# Editing a minibinder against ClpS

The target is ClpS, of the Clp protease system, from Bacteroidota.

Target sequence: MTHYFSNILRDQESPKINPKELEQIDVLEEKEHQIILYNDDVNTFEHVIDCLVKICEHNYLQAEQCAYIVHHSGKCSVKTGSLDELVPKCNALLEEGLSAEVV

Starting binder: NKKKKKKKKKLKKLLRIISFTIKFFKSQIKKGKKKKRIAIPSLLELILLVAKKMAKENPDNEELQEKLPMFEFFVKIMKKN

The two are predicted to dock like this:
């Protein structure tokens, strides 16, 4: 058994962060992403709700619950999907003055 | 040709992502606002890596060749925060 060199290579955890595993847009797009909305001191409750309805396609009750969670817990996941869907929506939230990011 | 069509679709999606991200960064600089993030840094670095690979594979795509340096600049600025 001359797998000695193979075993040395497999002991490393670096492959998870290896750019090779993430080199293609197909891999990137196949991964489910989220928009996280963060609490801020500037925006009214009503403005947050309106943005979630019109940008994230929430119904009013869903948007109200997310706004409550953001206020109480500091952040809430407000949309999941592909990167090419989420980046434009996240940009729209940021343009409305909200604090959001794709993860 | 299905491979060609699939590659063209992937490039289009990448350019869309990069374009919105550049638009956001330009808006932040113009308004003098705090450096908010459109995406977490590790995700932006992944997008940049894929963009560099696609730029190498598509040297004649003028939009990608133009936008890549701008996108890379903004990703680096965002990491400083």
């Amino acid at each position: 058994m001359t797998h000695y060199f193979s075993n040395i290579l497999r002991d490393q955890e670096s492959p998870k962060i290896n750019p090779k595993e993430l080199e293609q847009i197909d891999v990137l797009e196949e991964k489910e992403h989220q928009i996280i909305l963060y609490n801020d001191d500037v925006n009214t409750f009503e403005h947050v709700i309106d943005c979630l309805v019109k940008i994230c396609e929430h119904n009013y009750l869903q948007a109200e619950q997310c706004a409550y969670i953001v206020h109480h817990s500091g952040k809430c996941s407000v949309k999941t999907g592909s990167l090419d869907e989420l980046v434009p929506k996240c940009n729209a939230l940021l343009e409305e003055g909200l604090s959001a990011e794709v993860v | 040709n299905k491979k060609k069509k699939k590659k063209k679709k992937k490039l289009k999606k990448l350019l869309r992502i990069i374009s919105f991200t550049i638009k956001f960064f330009k808006s932040q600089i113009k308004k003098g606002k705090k450096k908010k993030r459109i995406a977490i840094p590790s995700l932006l670095e992944l997008i940049l890596l894929v963009a560099k690979k696609m730029a190498k594979e598509n040297p004649d795509n003028e939009e990608l060749q133009e936008k890549l340096p701008m996108f890379e600049f903004f990703v680096k600025i965002m990491k400083k925060n």

All structures here, and all verdicts on binding, are computed rather than measured.

## Round 1

Problem: The binder's I17, on helix 1, rests against target L83, D84 and V87. Is predicted binding tighter or looser after I17T?

Solution: Much looser, by prediction, so the starting design remains the current lead. The variant cannot be placed reliably on the target. Threonine is probably too small and polar to cover the leucine and valine.

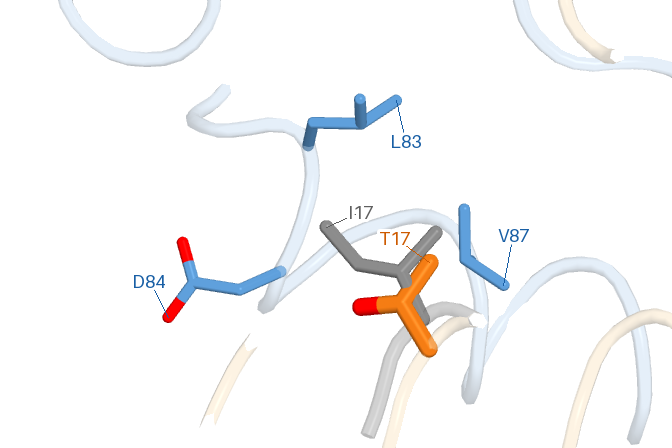
I17T overlaid on the earlier pose, with the old side chain gray, the new one orange, and target L83, D84 and V87 blue. Dashes in these pictures mark polar contacts in a single prediction; the discussion ignores those that don't recur across predictions.

## Round 2

Problem: In the binder's loop, K36 touches target L94 and hydrogen-bonds to the backbone of G97 and L98. Should I expect K36L to leave binding intact, or change it?

Solution: Expect a large change for the better, and K36L is kept. The leucine makes no lasting contact, but the binder shifts. Its F20 gains target V87, its R37 gains L94, and its K31 forms a salt bridge with E95. Meanwhile binder I17, R37 and I38 lose target V87, E101 and C90, respectively. Removing the lysine may free the binder to settle more favorably.

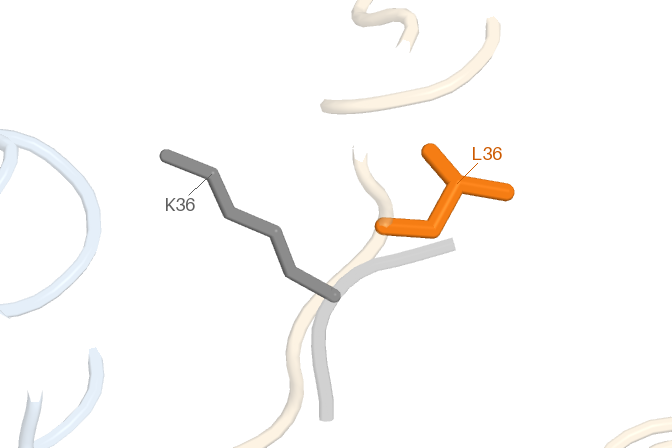
K36L, with the old binder overlaid on the new pose and no target residue near enough to draw.

## Round 3

Problem: The binder's loop residue R37 lies against target L94 and hydrogen-bonds to S99. Rank R37Y against the current lead: which is predicted to bind more strongly?

Solution: The current lead is, so the edit is dropped. Tyrosine keeps the L94 contact but loses the hydrogen bond, which may suit arginine's long, flexible reach better.

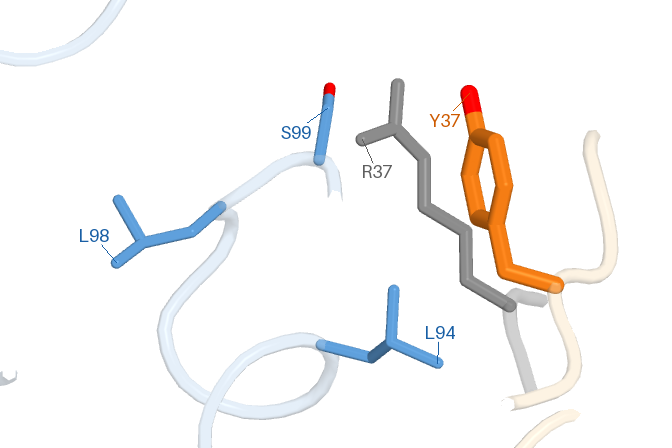
R37Y beside target L94, L98 and S99.

## Round 4

Problem: K13, on the binder's helix 1, leans on target D84. Would K13R hurt the binder's modelled grip?

Solution: No, binding is predicted to hold about steady, and the lead keeps K13. Arginine only grazes target E29 and D84. Either side chain offers a positive charge near these acids, which may be all that matters.

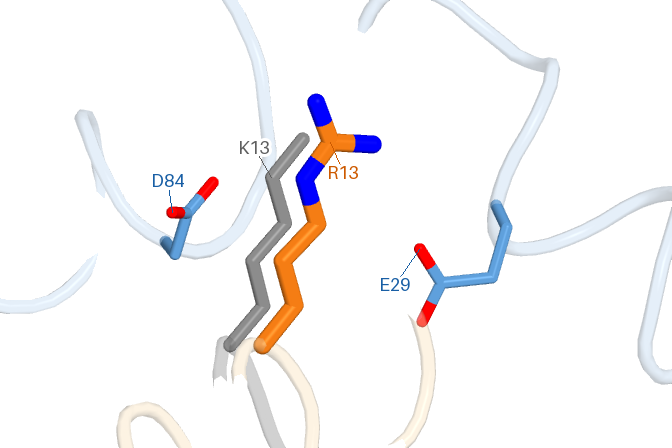
K13R with target E29 and D84.

## Round 5

Problem: K31, also on the binder's helix 1, forms a salt bridge with target E95. Tighter or looser predicted binding after K31R?

Solution: Neither, really, and the current lead stands. Arginine preserves the bridge, so the two positive residues seem interchangeable. Binder R37 adds a hydrogen bond to the backbone of target L98, without evident benefit.

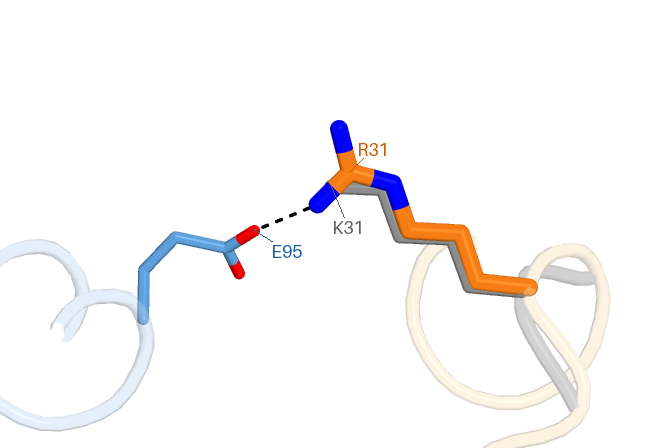
K31R next to target E95.

## Round 6

Problem: P41 begins the binder's helix 2 and sits against target E101. Should I expect P41N to preserve binding, or change it?

Solution: Expect a change, much for the worse, so P41 stays. No dependable bound arrangement emerges. Proline's rigid ring may fix the junction of loop and helix in a way that asparagine cannot.

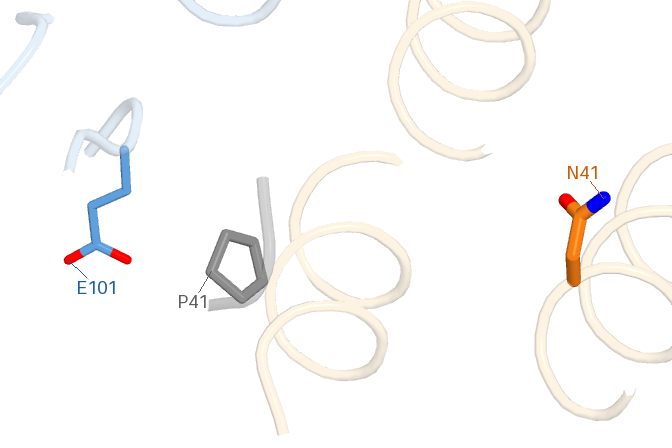
P41N superimposed on the earlier pose, near target E101.

## Round 7

Problem: M54, on the binder's helix 2, only brushes target E29. Between M54Q and the current lead, which has the stronger computed binding?

Solution: The variant appears stronger in the prediction and becomes the current lead. Q54 has no persistent target contact, so contacts do not explain the gain. A polar side chain may simply suit this peripheral position.

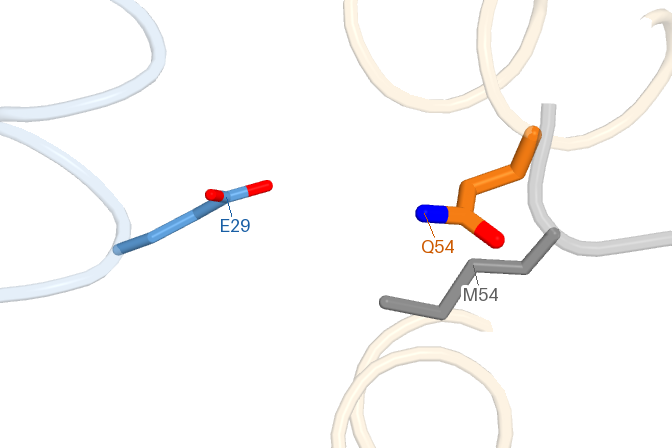
M54Q with target E29.

## Round 8

Problem: In the binder's loop, R37 touches target L94, while A39 nestles against V87 and C90 and shares a backbone hydrogen bond with V102. Would R37Y with A39I hurt the modelled grip?

Solution: Yes, predicted binding weakens sharply, and neither edit is kept. The complex becomes uncertain. R37Y was already unfavorable alone, and isoleucine may crowd the space that alanine fits, but its share of the loss is not isolated.

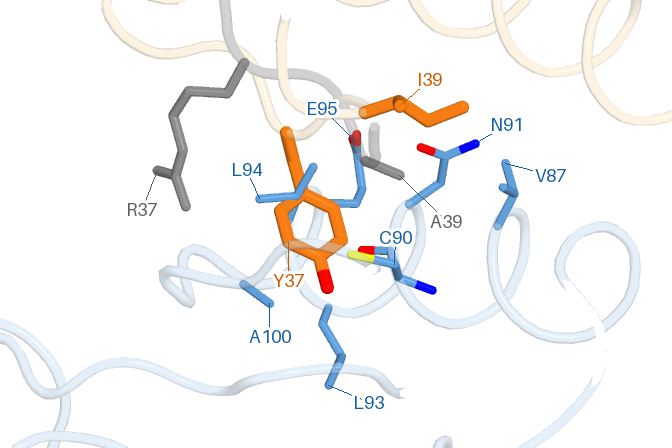
A39I and R37Y overlaid on the earlier pose, among target residues including V87, C90, N91 and L94.

## Round 9

Problem: The binder's F20, on helix 1, covers target V87 and P88, and its P69, on helix 3, meets target F5. Is modelled binding tighter or looser after F20W with P69K?

Solution: Far looser in the model, so both are discarded. The binder finds no convincing placement. Tryptophan could be too bulky, or replacing the proline could alter helix 3.

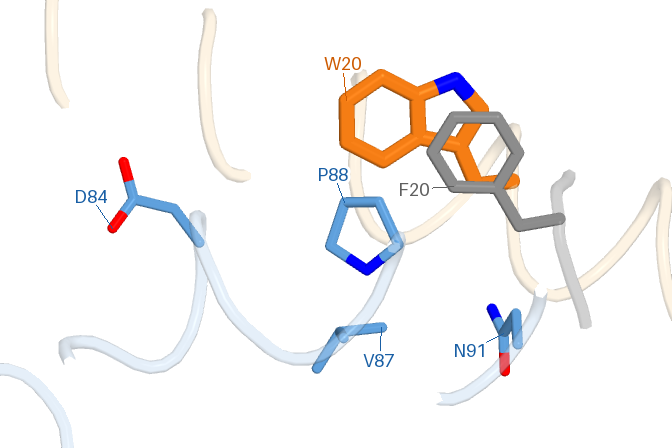
F20W with target D84, V87, P88 and N91.

## Round 10

Problem: On the binder's helix 2, I47 skims target L28 and L83, and K56 contacts target S14. Should I expect I47Y with K56H to leave binding intact, or alter it?

Solution: Expect it to worsen greatly, leaving the current lead in place. Y47 sits more fully against L28 and L83, and H56 still meets S14. These contacts do not account for the loss, a reminder that closer packing need not help.

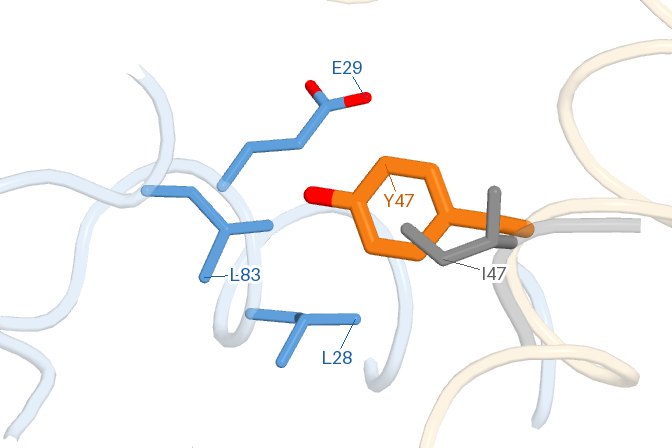
I47Y beside target L28, E29 and L83.

## Round 11

Problem: The binder's loop residue I38 lightly touches target L94 and A100, while its I77, on helix 3, has no regular target partner. Rank I38V with I77L against the current lead: which is predicted to bind more strongly?

Solution: The variant is, and both edits are carried forward. V38 just grazes L94, L77 still lacks a partner, and binder K10 now rests against target E29. These conservative changes might ease the fit of the loop or the binder's own packing, though neither can be credited alone.

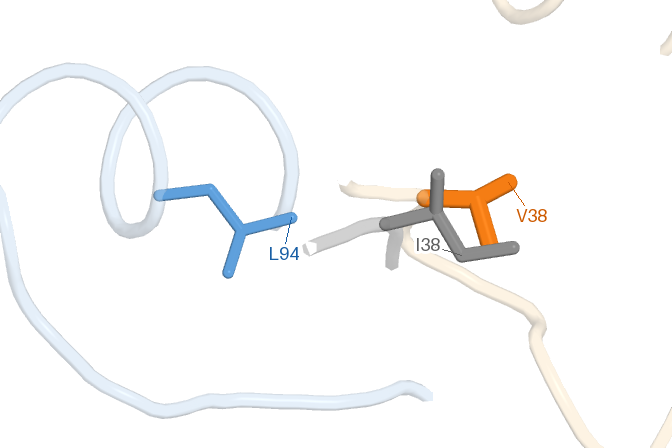
I38V near target L94.

## Round 12

Problem: The binder's F20 now lies on target P88, and its A39 still meets V87 and C90 while bonding to the V102 backbone. Would F20N with A39L hurt the computed grip?

Solution: Yes, binding is predicted to weaken severely, and the pair is dropped. No trustworthy complex results. Asparagine gives up an aromatic face suited to proline, while leucine adds bulk to the loop, and either could be responsible.

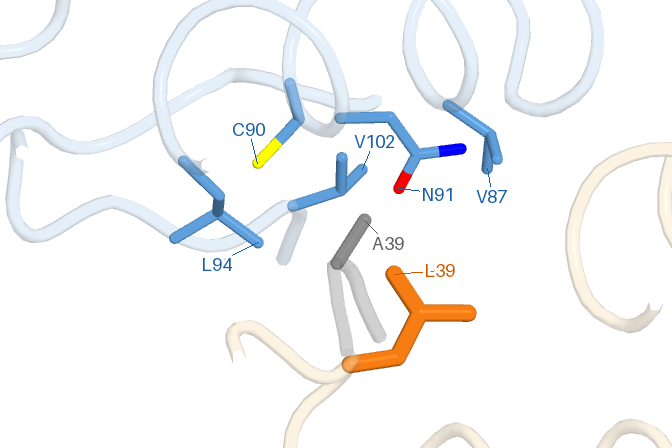
A39L placed on the earlier pose, with target V87, C90, N91, L94 and V102.

## Round 13

Problem: The binder's loop residue I40 makes glancing contact with target L83, V87 and V102, and its F20 covers P88. Tighter or looser predicted binding after F20N with I40S?

Solution: The prediction is much looser, so the current lead holds. Where the variant would sit is unclear. Both edits put smaller, polar groups beside nonpolar target residues, a plausible cost that cannot be divided between them.

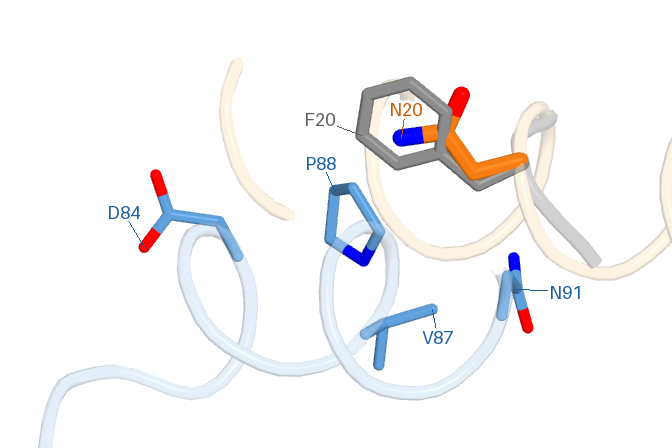
F20N with target D84, V87, P88 and N91.

## Round 14

Problem: K4, early in the binder's helix 1, makes no consistent target contact, whereas its A39 engages target V87, C90 and V102. Should I expect K4E with A39L to leave binding as it is, or change it?

Solution: Expect a steep decline, and neither edit is adopted. The model cannot settle on a binding position. Suspicion falls on A39L because it lies in the interface, although the charge reversal could contribute.

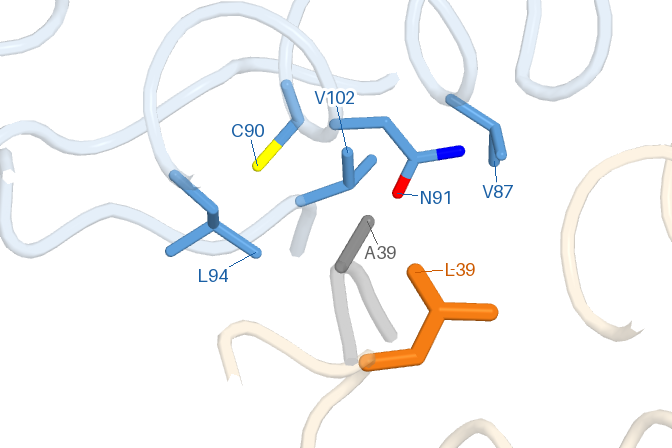
A39L superimposed on the earlier pose, beside target V87, C90, N91, L94 and V102.

## Round 15

Problem: The binder's I40 brushes target L83, V87 and V102, and its E57, on helix 2, has no stable target contact. Rank I40S with E57K against the current lead: which has the stronger modelled binding?

Solution: The current lead, by a wide predicted margin, so it stays. The variant has no reliable docked position. Both pairs containing I40S fare badly, suggesting that isoleucine matters more than its light contacts imply, perhaps by supporting the loop. Neither pair isolates it, however.

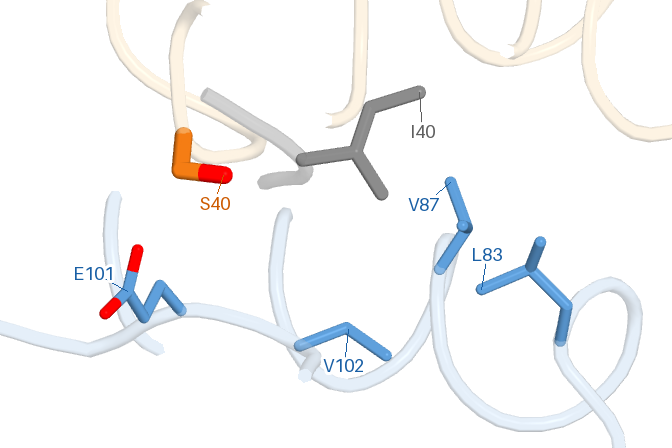
I40S overlaid on the earlier pose, with target L83, V87, E101 and V102.

## Round 16

Problem: K52, on the binder's helix 2, just reaches target P15. Would K52I hurt the predicted grip?

Solution: Yes, it is expected to weaken binding greatly, so K52 remains. Isoleucine sits more closely against P15. Binder K10 switches its salt bridge from target E29 to D26, binder R37 gains a hydrogen bond to S99, and binder I47 loses L28. The new contact may disturb the fit elsewhere, though these changes do not clearly explain so large a loss.

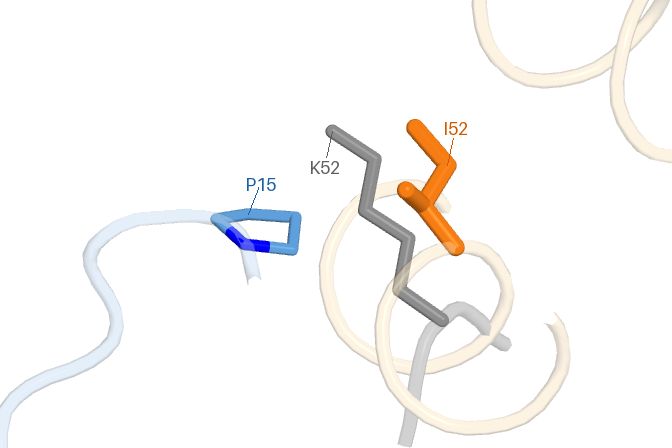
K52I next to target P15.

## Round 17

Problem: The binder's A39 tucks its methyl group against target V87 and C90 and pairs its backbone with V102. Is computed binding tighter or looser after A39L alone?

Solution: Far looser, as computed, and alanine is retained. No credible bound structure is found. This edit suffices for a loss like those of rounds 12 and 14. Leucine probably overfills the space and pushes the backbones apart, which would also fit the result for the pair containing A39I.

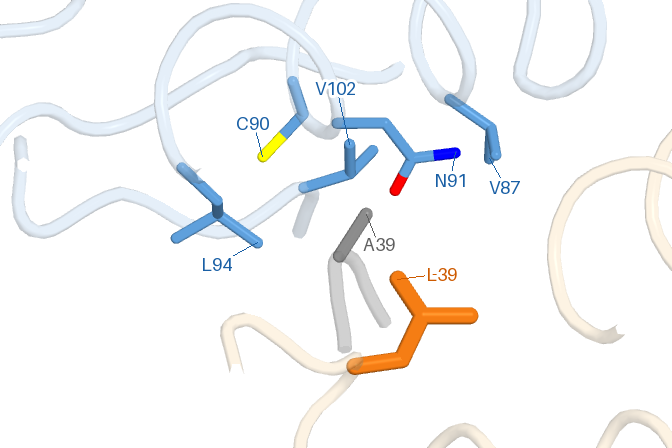
A39L set onto the earlier pose, among target V87, C90, N91, L94 and V102.

## The resulting design and what the target wants

The best design comes from round 11 and carries K36L, I38V, M54Q and I77L. It is predicted to bind far better than the starting design, and its interface is modelled with confidence.

Final binder: NKKKKKKKKKLKKLLRIISFTIKFFKSQIKKGKKKLRVAIPSLLELILLVAKKQAKENPDNEELQEKLPMFEFFVKLMKKN

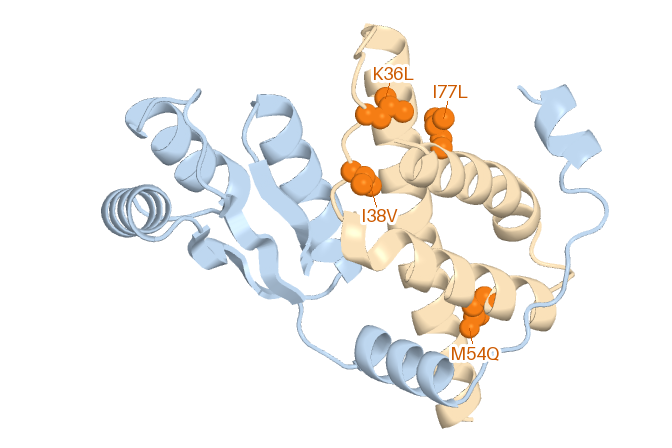
The whole final complex, with the target pale blue, the binder pale orange, and side chains that differ from the start as orange spheres.

The predictions favor a nonpolar center. On helix 1, binder I17 meets target L83 and D84, F20 meets P88, and F24 meets N91 and L94. Position 17 appears to need a sizable hydrophobic side chain. Phenylalanine is the safer choice at 20, though it was only replaced alongside other edits. On helix 2, binder L43, L46, I47, L49 and V50 cover a surface that includes target I25, L28 and L83.

In and around the binder's loop, the predictions favor a small alanine at 39, with its backbone bonded to target V102, along with proline at 41, arginine over tyrosine at 37, and probably isoleucine at 40. Leucine at 36 and glutamine at 54 are preferred even without lasting target contacts.

Around the edge, the modelled interface pairs positive side chains with target acids: binder K6 with E30, K10 with E29, R16 with D84, and K31 with E95. Lysine and arginine serve about equally at binder positions 13 and 31.

For the binder, the predictions argue against added bulk at 39, threonine at 17, asparagine at 41, isoleucine at 52, and I47Y combined with K56H.